User: My target is a bacterial DUF4303 domain-containing protein: MDFQVLQLKIEAAARAAFEQVRNKYAGQSFCGYALYSDSDAITVCPAVNSTDHLNKMIAGDPDDAIYYRWSPGEWDHEFEGAECFKDISNLLYNEVMSMQSAERHRDYKEKVYECCVAALESLKKEGFFSDMSESGVLVFTVSDDTNALECDWIARLNRNELAQEFQNWIGG

My starting design is a 66-residue minibinder: GLTVAELRFRDKKLLARGSFRAMLYLIPEPKREAVGEFLEANIDAIVDGTSDWEANMARIREIFNS

The two are predicted to dock like this:
């Protein structure tokens, strides 16, 4: 698999997915964007959080504010725009089904996850997320036990103060 | 309140459901319900990392090909 091409495909899909959400919910303020994958790197999915939703969740459970900020599963636009990743997930599925060793699968997973993080970094560098709130967060995560990796990914995608908030919360 | 570990597990389970929905795009419509039922029955083991992914994929392939 050509992972440079995969990264460009993920960048294009992530852009298209967020544009769909921006258009559908014109007038909302957004405070989070995420990509997530599964434990075998077969899927890539998007999620978006609105500022109003974050505030509503915190008001209902103020002791868990950091959870609601950093947890894409709780976001109001989770999975919206996921159809933009359909061709990517088909490509990833076919690659995984052709694999014959756990070691190759592990190396593949690490490369797919890196493509997702690098795609978000690239979009950030071009200013694609500049319209999000000042405390807006960028997340890549996996539906697996990946706390240490997530700390590293969040540190690459976010300013130091925000990344430290997540790291302290996870360690707490 | 929930512990950090319990909150992390809740988020991971919600995300696993999203990944399920994405996998359903790869499956013909008549078989999607059976795959969804299998995945919901096994979601905690998948999120907890105790699931044998190769066995899960074999079961999904059986449903897909039946």
């Amino acid at each position: 698999m050509d992972f440079q091409v995969l990264q460009l495909k993920i960048e294009a899909a992530a852009r298209a997915a967020f544009e769909q959400v921006r258009n559908k919910y014109a007038g909302q303020s957004f405070c989070g964007y995420a990509l997530y994958s599964d434990s075998d790197a077969i899927t890539v999915c998007p999620a978006v959080n609105s500022t109003d939703h974050l505030n509503k969740m915190i008001a209902g459970d103020p002791d868990d504010a950091i959870y609601y900020r950093w947890s894409p599963g709780e976001w109001d636009h989770e999975f919206e725009g996921a159809e933009c990743f359909k061709d990517i997930s088909n490509l990833l599925y076919n690659e995984v089904m052709s694999m014959q060793s756990a070691e190759r699968h592990r190396d593949y997973k690490e490369k797919v996850y890196e493509c997702c993080v690098a795609a978000l970094e690239s979009l950030k560098k071009e200013g694609f997320f500049s319209d999000m709130s000042e405390s807006g967060v960028l997340v890549f995560t996996v539906s697996d036990d990946t706390n240490a990796l997530e700390c590293d990914w969040i540190a690459r995608l976010n300013r130091n103060e925000l990344a430290q908030e997540f790291q302290n919360w996870i360690g707490g | 309140g929930l512990t950090v570990a319990e909150l992390r597990f809740r988020d991971k389970k919600l995300l696993a459901r999203g990944s399920f929905r994405a996998m359903l795009y790869l499956i013909p419509e008549p078989k999607r319900e059976a795959v969804g039922e299998f995945l919901e029955a096994n979601i905690d083991a998948i999120v907890d990392g105790t699931s044998d992914w190769e066995a899960n994929m074999a079961r999904i392939r059986e449903i897909f090909n039946s």

How does it sit on the target?

Model: Mostly through its first helix. The binder's Val4, Leu7 and Arg8 lie against target Trp169, while its Arg8 and Lys12 form salt bridges with target Glu150. Binder Asp11 and Leu15 settle around target Gly73, and farther along, binder Ala22 meets target Phe79 and binder Leu26 meets target Tyr93. From the third helix, Arg61 reaches target Met97. These structures and all the outcomes are model predictions, so experiments might show something different.

User: What does the first trial, Pro30Asp + Asn56Arg, do?

Model: The pair is far superior by the score and becomes the parent sequence, the basis for further swaps. In the third helix, Asn56 has no stable partner on the target, whereas Arg56 forms a salt bridge with target Asp40 in an acidic loop. Binder Val47 also gains a backbone-to-backbone hydrogen bond with target Asp145. Position 30, in the second helix, makes no lasting contact either way. The charge pair is a plausible cause, but neither swap is tested alone.

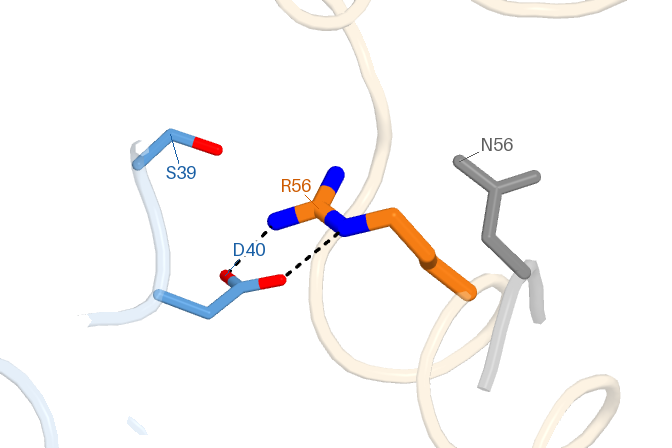
Asn56Arg, with the old side chain in gray, the new one in orange, and target Ser39 and Asp40 in blue. Each close-up shows one of several predicted models, with close polar atoms joined by dashes; the text goes by what most predictions agree on, which may be fewer bonds.

User: What about Ala16Met + Ile46Val?

Model: The calculation disfavors them, so the parent sequence stays. In the first helix, Ala16 only grazes target Ser143, while Met16 rests against it and target Asp38. In the second helix, Val46 loses isoleucine's light contact with target Ser39, Ser143 and Asp144, and neighboring Val47 loses its backbone hydrogen bond. Methionine may crowd these loops, or valine may support them less well.

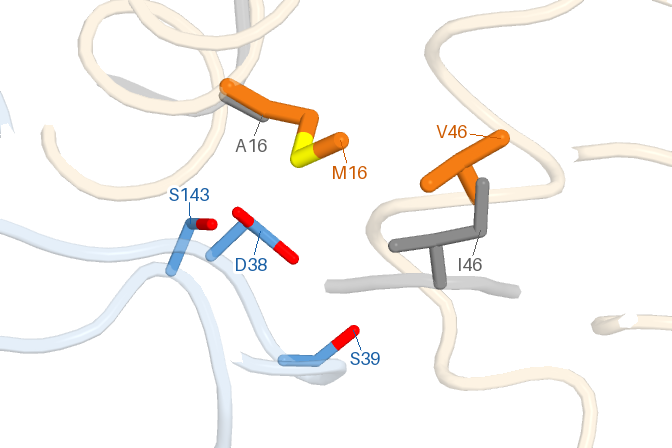
Ala16Met + Ile46Val, with target Asp38, Ser39 and Ser143.

User: How does Arg10Tyr fare?

Model: Its predicted effect is positive, and Tyr10 joins the parent sequence. This first-helix position trades a salt bridge with target Glu74 for glancing contact with that residue and target Tyr67. Elsewhere, binder Met57 gains contact with target Met97, and binder Leu7 leaves target Trp169. An exposed salt bridge can be worth little because water competes for both charges, but the contacts do not clearly explain the gain.

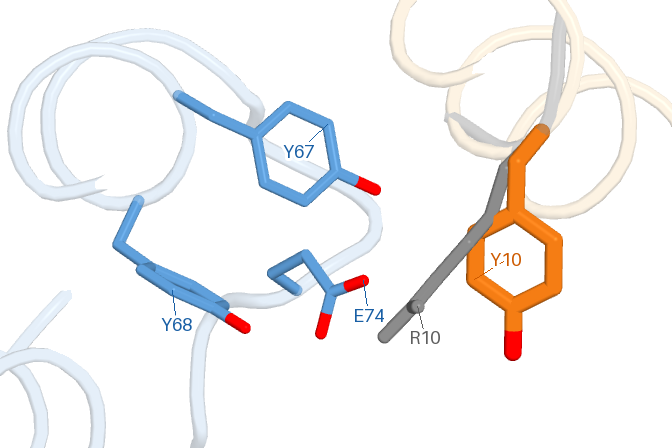
Arg10Tyr beside target Tyr67, Tyr68 and Glu74.

User: And Gly18Asn + Met57Trp?

Model: The result is about level by the score, and neither is kept. Where Gly18 in the first helix only skims the surface, Asn18 hydrogen-bonds to target Glu78 and leans on target Phe79. In the third helix, Trp57 keeps methionine's contact with target Met97, adds target Ile42 and Val96, and hydrogen-bonds to target Asp40. The cost of stripping water from polar groups may offset the larger interface, or the swaps may cancel.

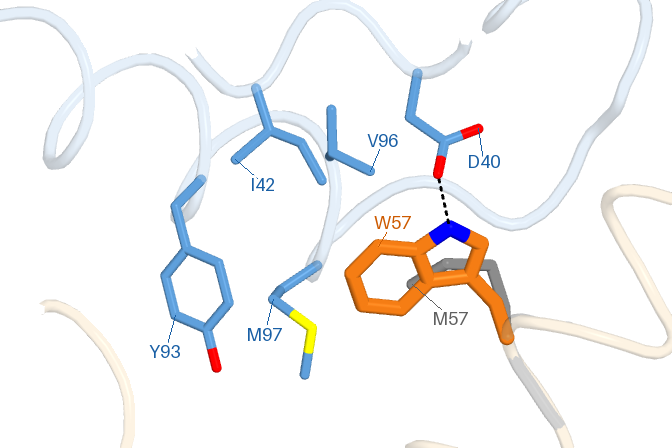
Met57Trp among target Asp40, Ile42, Tyr93, Val96 and Met97.

User: What happens with Leu26Trp?

Model: The predicted effect is neutral, so Leu26 stays. At the end of the first helix, both side chains lie against target Asn90 and Tyr93, with tryptophan exchanging target Ser89 for Ile42. Binder Ser19 and Tyr25 gain contacts while binder Ile27, Trp53 and Glu54 lose some, suggesting that the larger ring merely redistributes the packing.

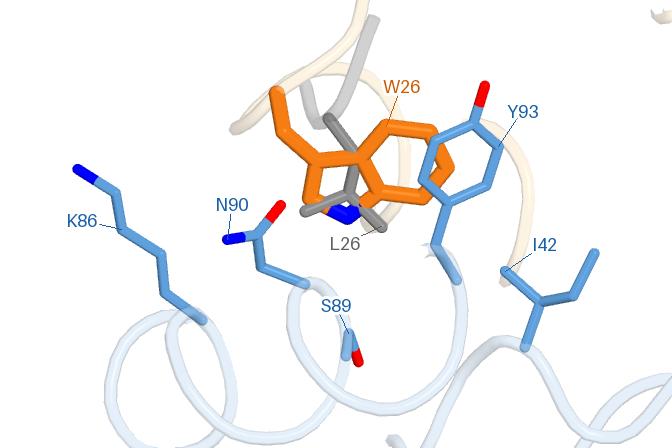
Leu26Trp, with target Ile42, Lys86, Ser89, Asn90 and Tyr93.

User: What does Ile60Ala do?

Model: It is far inferior by the score and is dropped. Ile60, in the third helix, only brushes target Met97, and alanine has no stable target contact. That seems too little to explain the result, but binder Ile27, Trp53 and Glu54 also lose contact with target Tyr93, Met99 and Ala102, respectively. Isoleucine's hydrophobic bulk may brace the binder's helices and so position other residues.

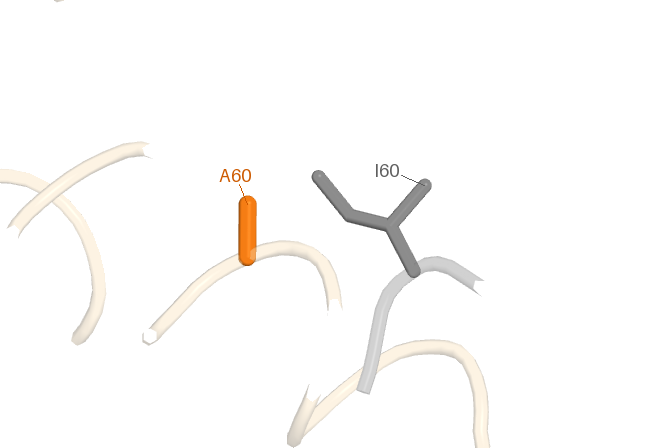
Ile60Ala, with the old binder laid onto the new pose and no target residue near enough to draw.

User: How about Asp11Ser?

Model: The predicted effect is negative, and Asp11 remains. From the first helix, aspartate fits against target Tyr67 and Ser71 and hydrogen-bonds to the backbone of target Gly73. Serine retains only the tyrosine contact, probably because it is too short to reach the same backbone group. Binder Ile27, Glu54 and Met57 lose contacts too.

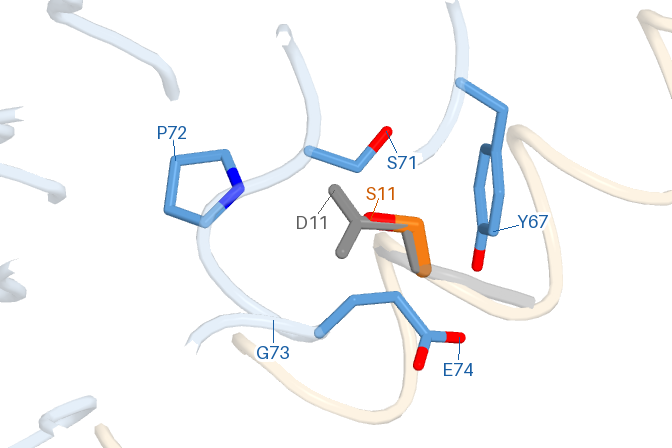
Asp11Ser near target Tyr67, Ser71, Pro72, Gly73 and Glu74.

User: And the Phe64Leu trial?

Model: The calculation favors it, and Leu64 enters the parent sequence. Both side chains, late in the third helix, make only faint contact with target Tyr93 and Met97, and binder Met23 loses its contact with target Thr43. The contacts do not explain the improvement, though a smaller hydrophobic residue might fit the binder's own fold better.

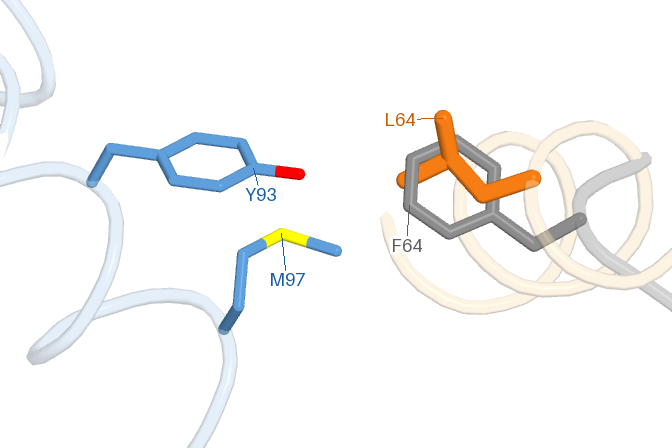
Phe64Leu beside target Tyr93 and Met97.

User: What comes of Arg56Lys?

Model: It roughly ties by the score, so Arg56 is retained. Lysine preserves the salt bridge with target Asp40 and adds a hydrogen bond to target Ser39. This suggests that a positive charge on a long side chain matters more here than arginine's particular shape.

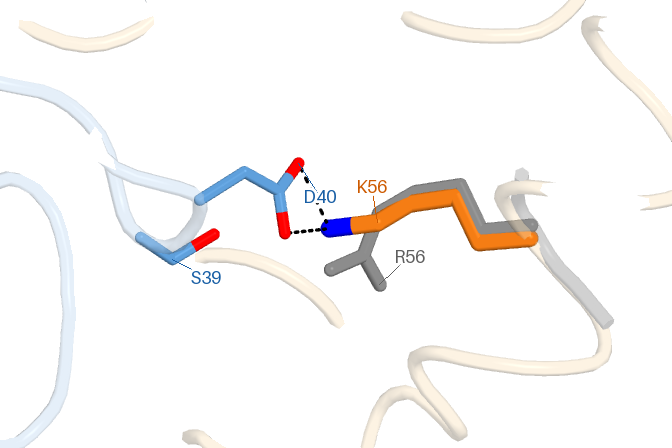
Arg56Lys, with target Ser39 and Asp40.

User: How does Gly49Asn compare?

Model: The calculation has no real preference, and Gly49 stays. In the loop between the second and third helices, glycine hardly reaches target Asp144. Asparagine rests against it and hydrogen-bonds to the backbone of target Asp145. That bond may simply replace one made with water.

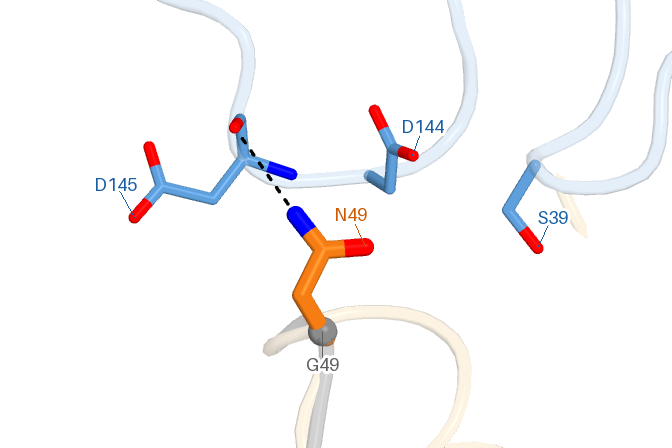
Gly49Asn near target Ser39, Asp144 and Asp145.

User: What about Val4Met + Trp53Ser?

Model: Together their predicted effect is neutral, and neither is carried forward. Early in the first helix, Met4 keeps valine's contact with target Trp169 and adds target Ile170. In the third helix, Trp53 spreads over target Met99, Ser101, Ala102 and His105, hydrogen-bonding to the histidine, and serine replaces all this with a hydrogen bond to target Asp40. Binder Leu7, Arg56 and Met57 also gain contacts. These gains may compensate for the lost ring, but the swaps cannot be judged separately.

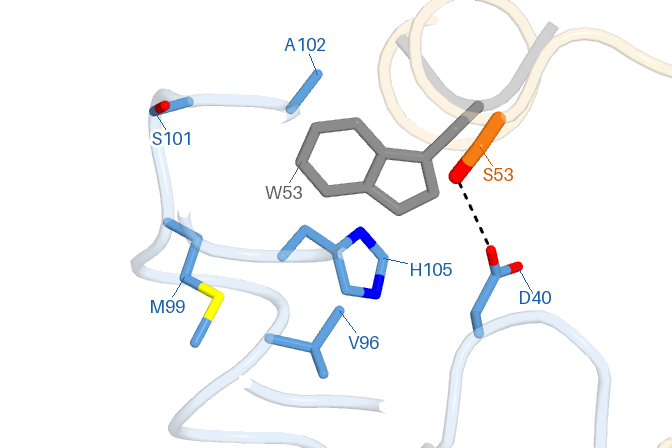
Trp53Ser, with target Asp40, Val96, Met99, Ser101, Ala102 and His105.

User: What does Ile46Arg do?

Model: By the score it is essentially even, leaving Ile46 in place. Isoleucine's light touches give way to salt bridges with target Asp38 and Asp40 and a hydrogen bond to target Ser39. Arginine suits this acidic loop, but binder Arg56 already engages it, so another positive charge may add little.

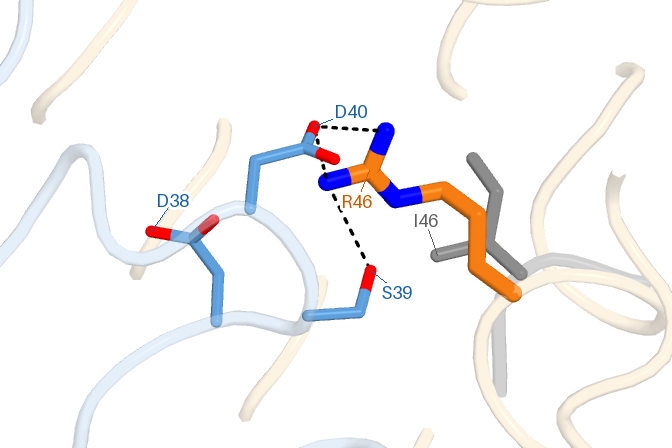
Ile46Arg beside target Asp38, Ser39 and Asp40.

User: And Trp53Phe?

Model: It is neither favored nor disfavored, so Trp53 stays. Phenylalanine still meets target His105, though it cannot form the hydrogen bond, and it exchanges target Met99, Ser101 and Ala102 for Asp40 and Val96. Binder Glu54 gains a hydrogen bond to the backbone of target Ala102. The smaller ring appears to find a comparable seat.

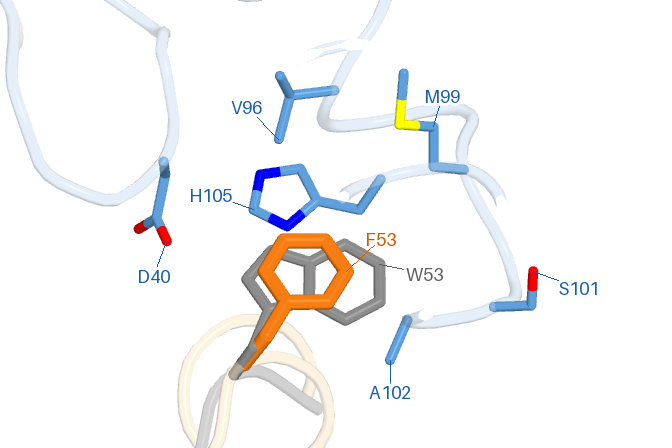
Trp53Phe among target Asp40, Val96, Met99, Ser101, Ala102 and His105.

User: How does Leu7Lys turn out?

Model: The predicted effect is negligible, and the parent sequence keeps Leu7. Lysine's hydrocarbon stem maintains this first-helix position's contact with target Tyr67, while its charged tip pairs with target Asp64. Immobilizing a flexible side chain may cost about what the salt bridge returns.

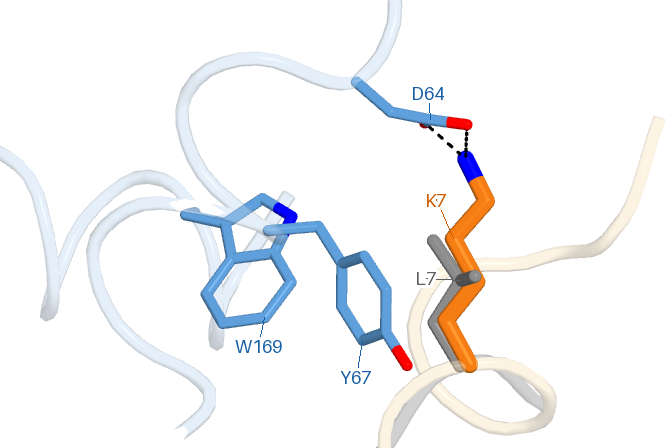
Leu7Lys, with target Asp64, Tyr67 and Trp169.

User: What happens with Leu14Lys?

Model: The calculation rates it about the same, so it is not adopted. Either residue lies against target Gly73 from the first helix, and lysine adds a salt bridge with target Glu74. Together with Arg10Tyr, this suggests that pairing with that glutamate contributes little.

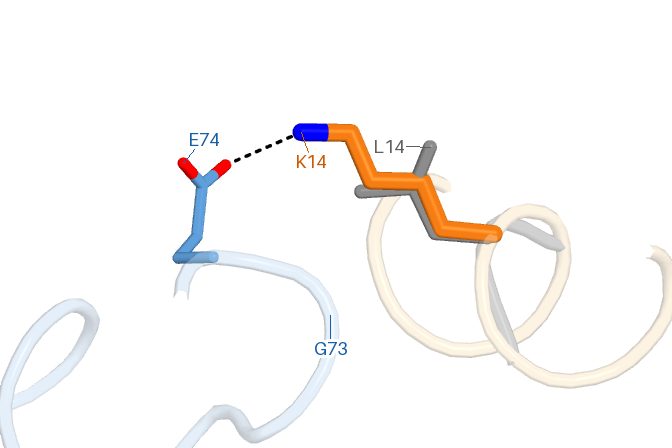
Leu14Lys beside target Gly73 and Glu74.

User: How about Glu54Ser?

Model: It is on a par with the parent sequence by the score, and Glu54 remains. This third-helix glutamate only grazes target Gln100 and Ala102, and serine keeps just a light touch on the alanine. There seems to be little interaction to lose.

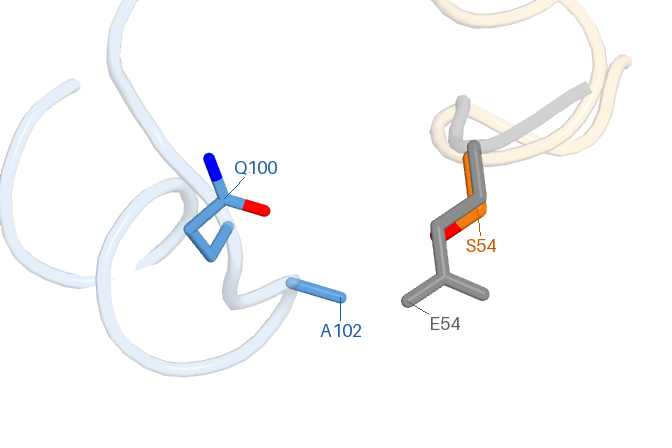
Glu54Ser near target Gln100 and Ala102.

User: And Glu54Ile?

Model: Its predicted effect is also neutral, and it is not kept. Isoleucine skims target Gln100 and Ala102 much as glutamate does. Since charged, small polar and hydrophobic residues all fare alike, this position probably lies at the rim of the interface.

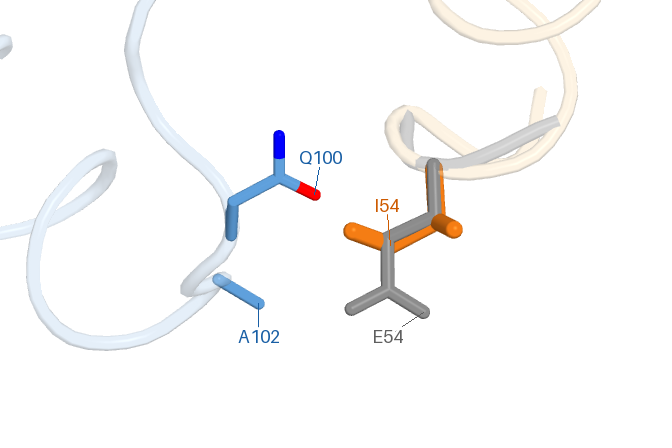
Glu54Ile, with target Gln100 and Ala102.

User: Which design ranks highest overall?

Model: The one carrying Arg10Tyr + Pro30Asp + Asn56Arg + Phe64Leu, which is far superior to the start by the score and has a confidently predicted interface.

Its sequence is: GLTVAELRFYDKKLLARGSFRAMLYLIPEDKREAVGEFLEANIDAIVDGTSDWEARMARIREILNS

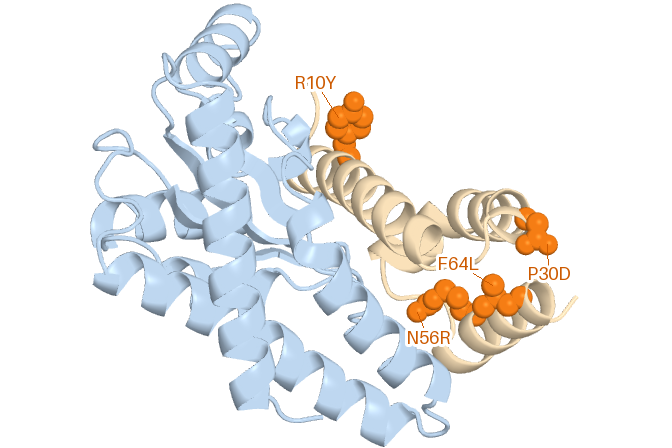
The whole final complex, with the target in pale blue, the binder in pale orange, and side chains that differ from the start as orange spheres.

User: What does this target want from a binder?

Model: The predictions favor a first helix that combines hydrophobic packing with well-placed polar groups. The binder's Val4, Leu7, Leu15, Ala22 and Leu26 cover the target's Trp169, Tyr67, Tyr36, Phe79 and Tyr93, respectively, and its basic Arg8 and Lys12 pair with target Glu150, though several of these positions are never varied. Position 11 prefers aspartate, which reaches the target backbone, to serine, and position 10 prefers tyrosine to arginine.

Beyond that helix, the favored designs place arginine or lysine at position 56 against target Asp40, always alongside binder Asp30, and join the backbone of binder Val47 to that of target Asp145. They keep a bulky isoleucine at 60 and do better with leucine than phenylalanine at 64. Either tryptophan or phenylalanine serves at 53 beside target His105, and position 54 is permissive.

The calculations argue against shrinking Ile60 to alanine, shortening Asp11 to serine, or combining Ala16Met + Ile46Val. Extra salt bridges from positions 7, 14 and 46, or a larger ring at 26, bring no clear gain in predicted binding.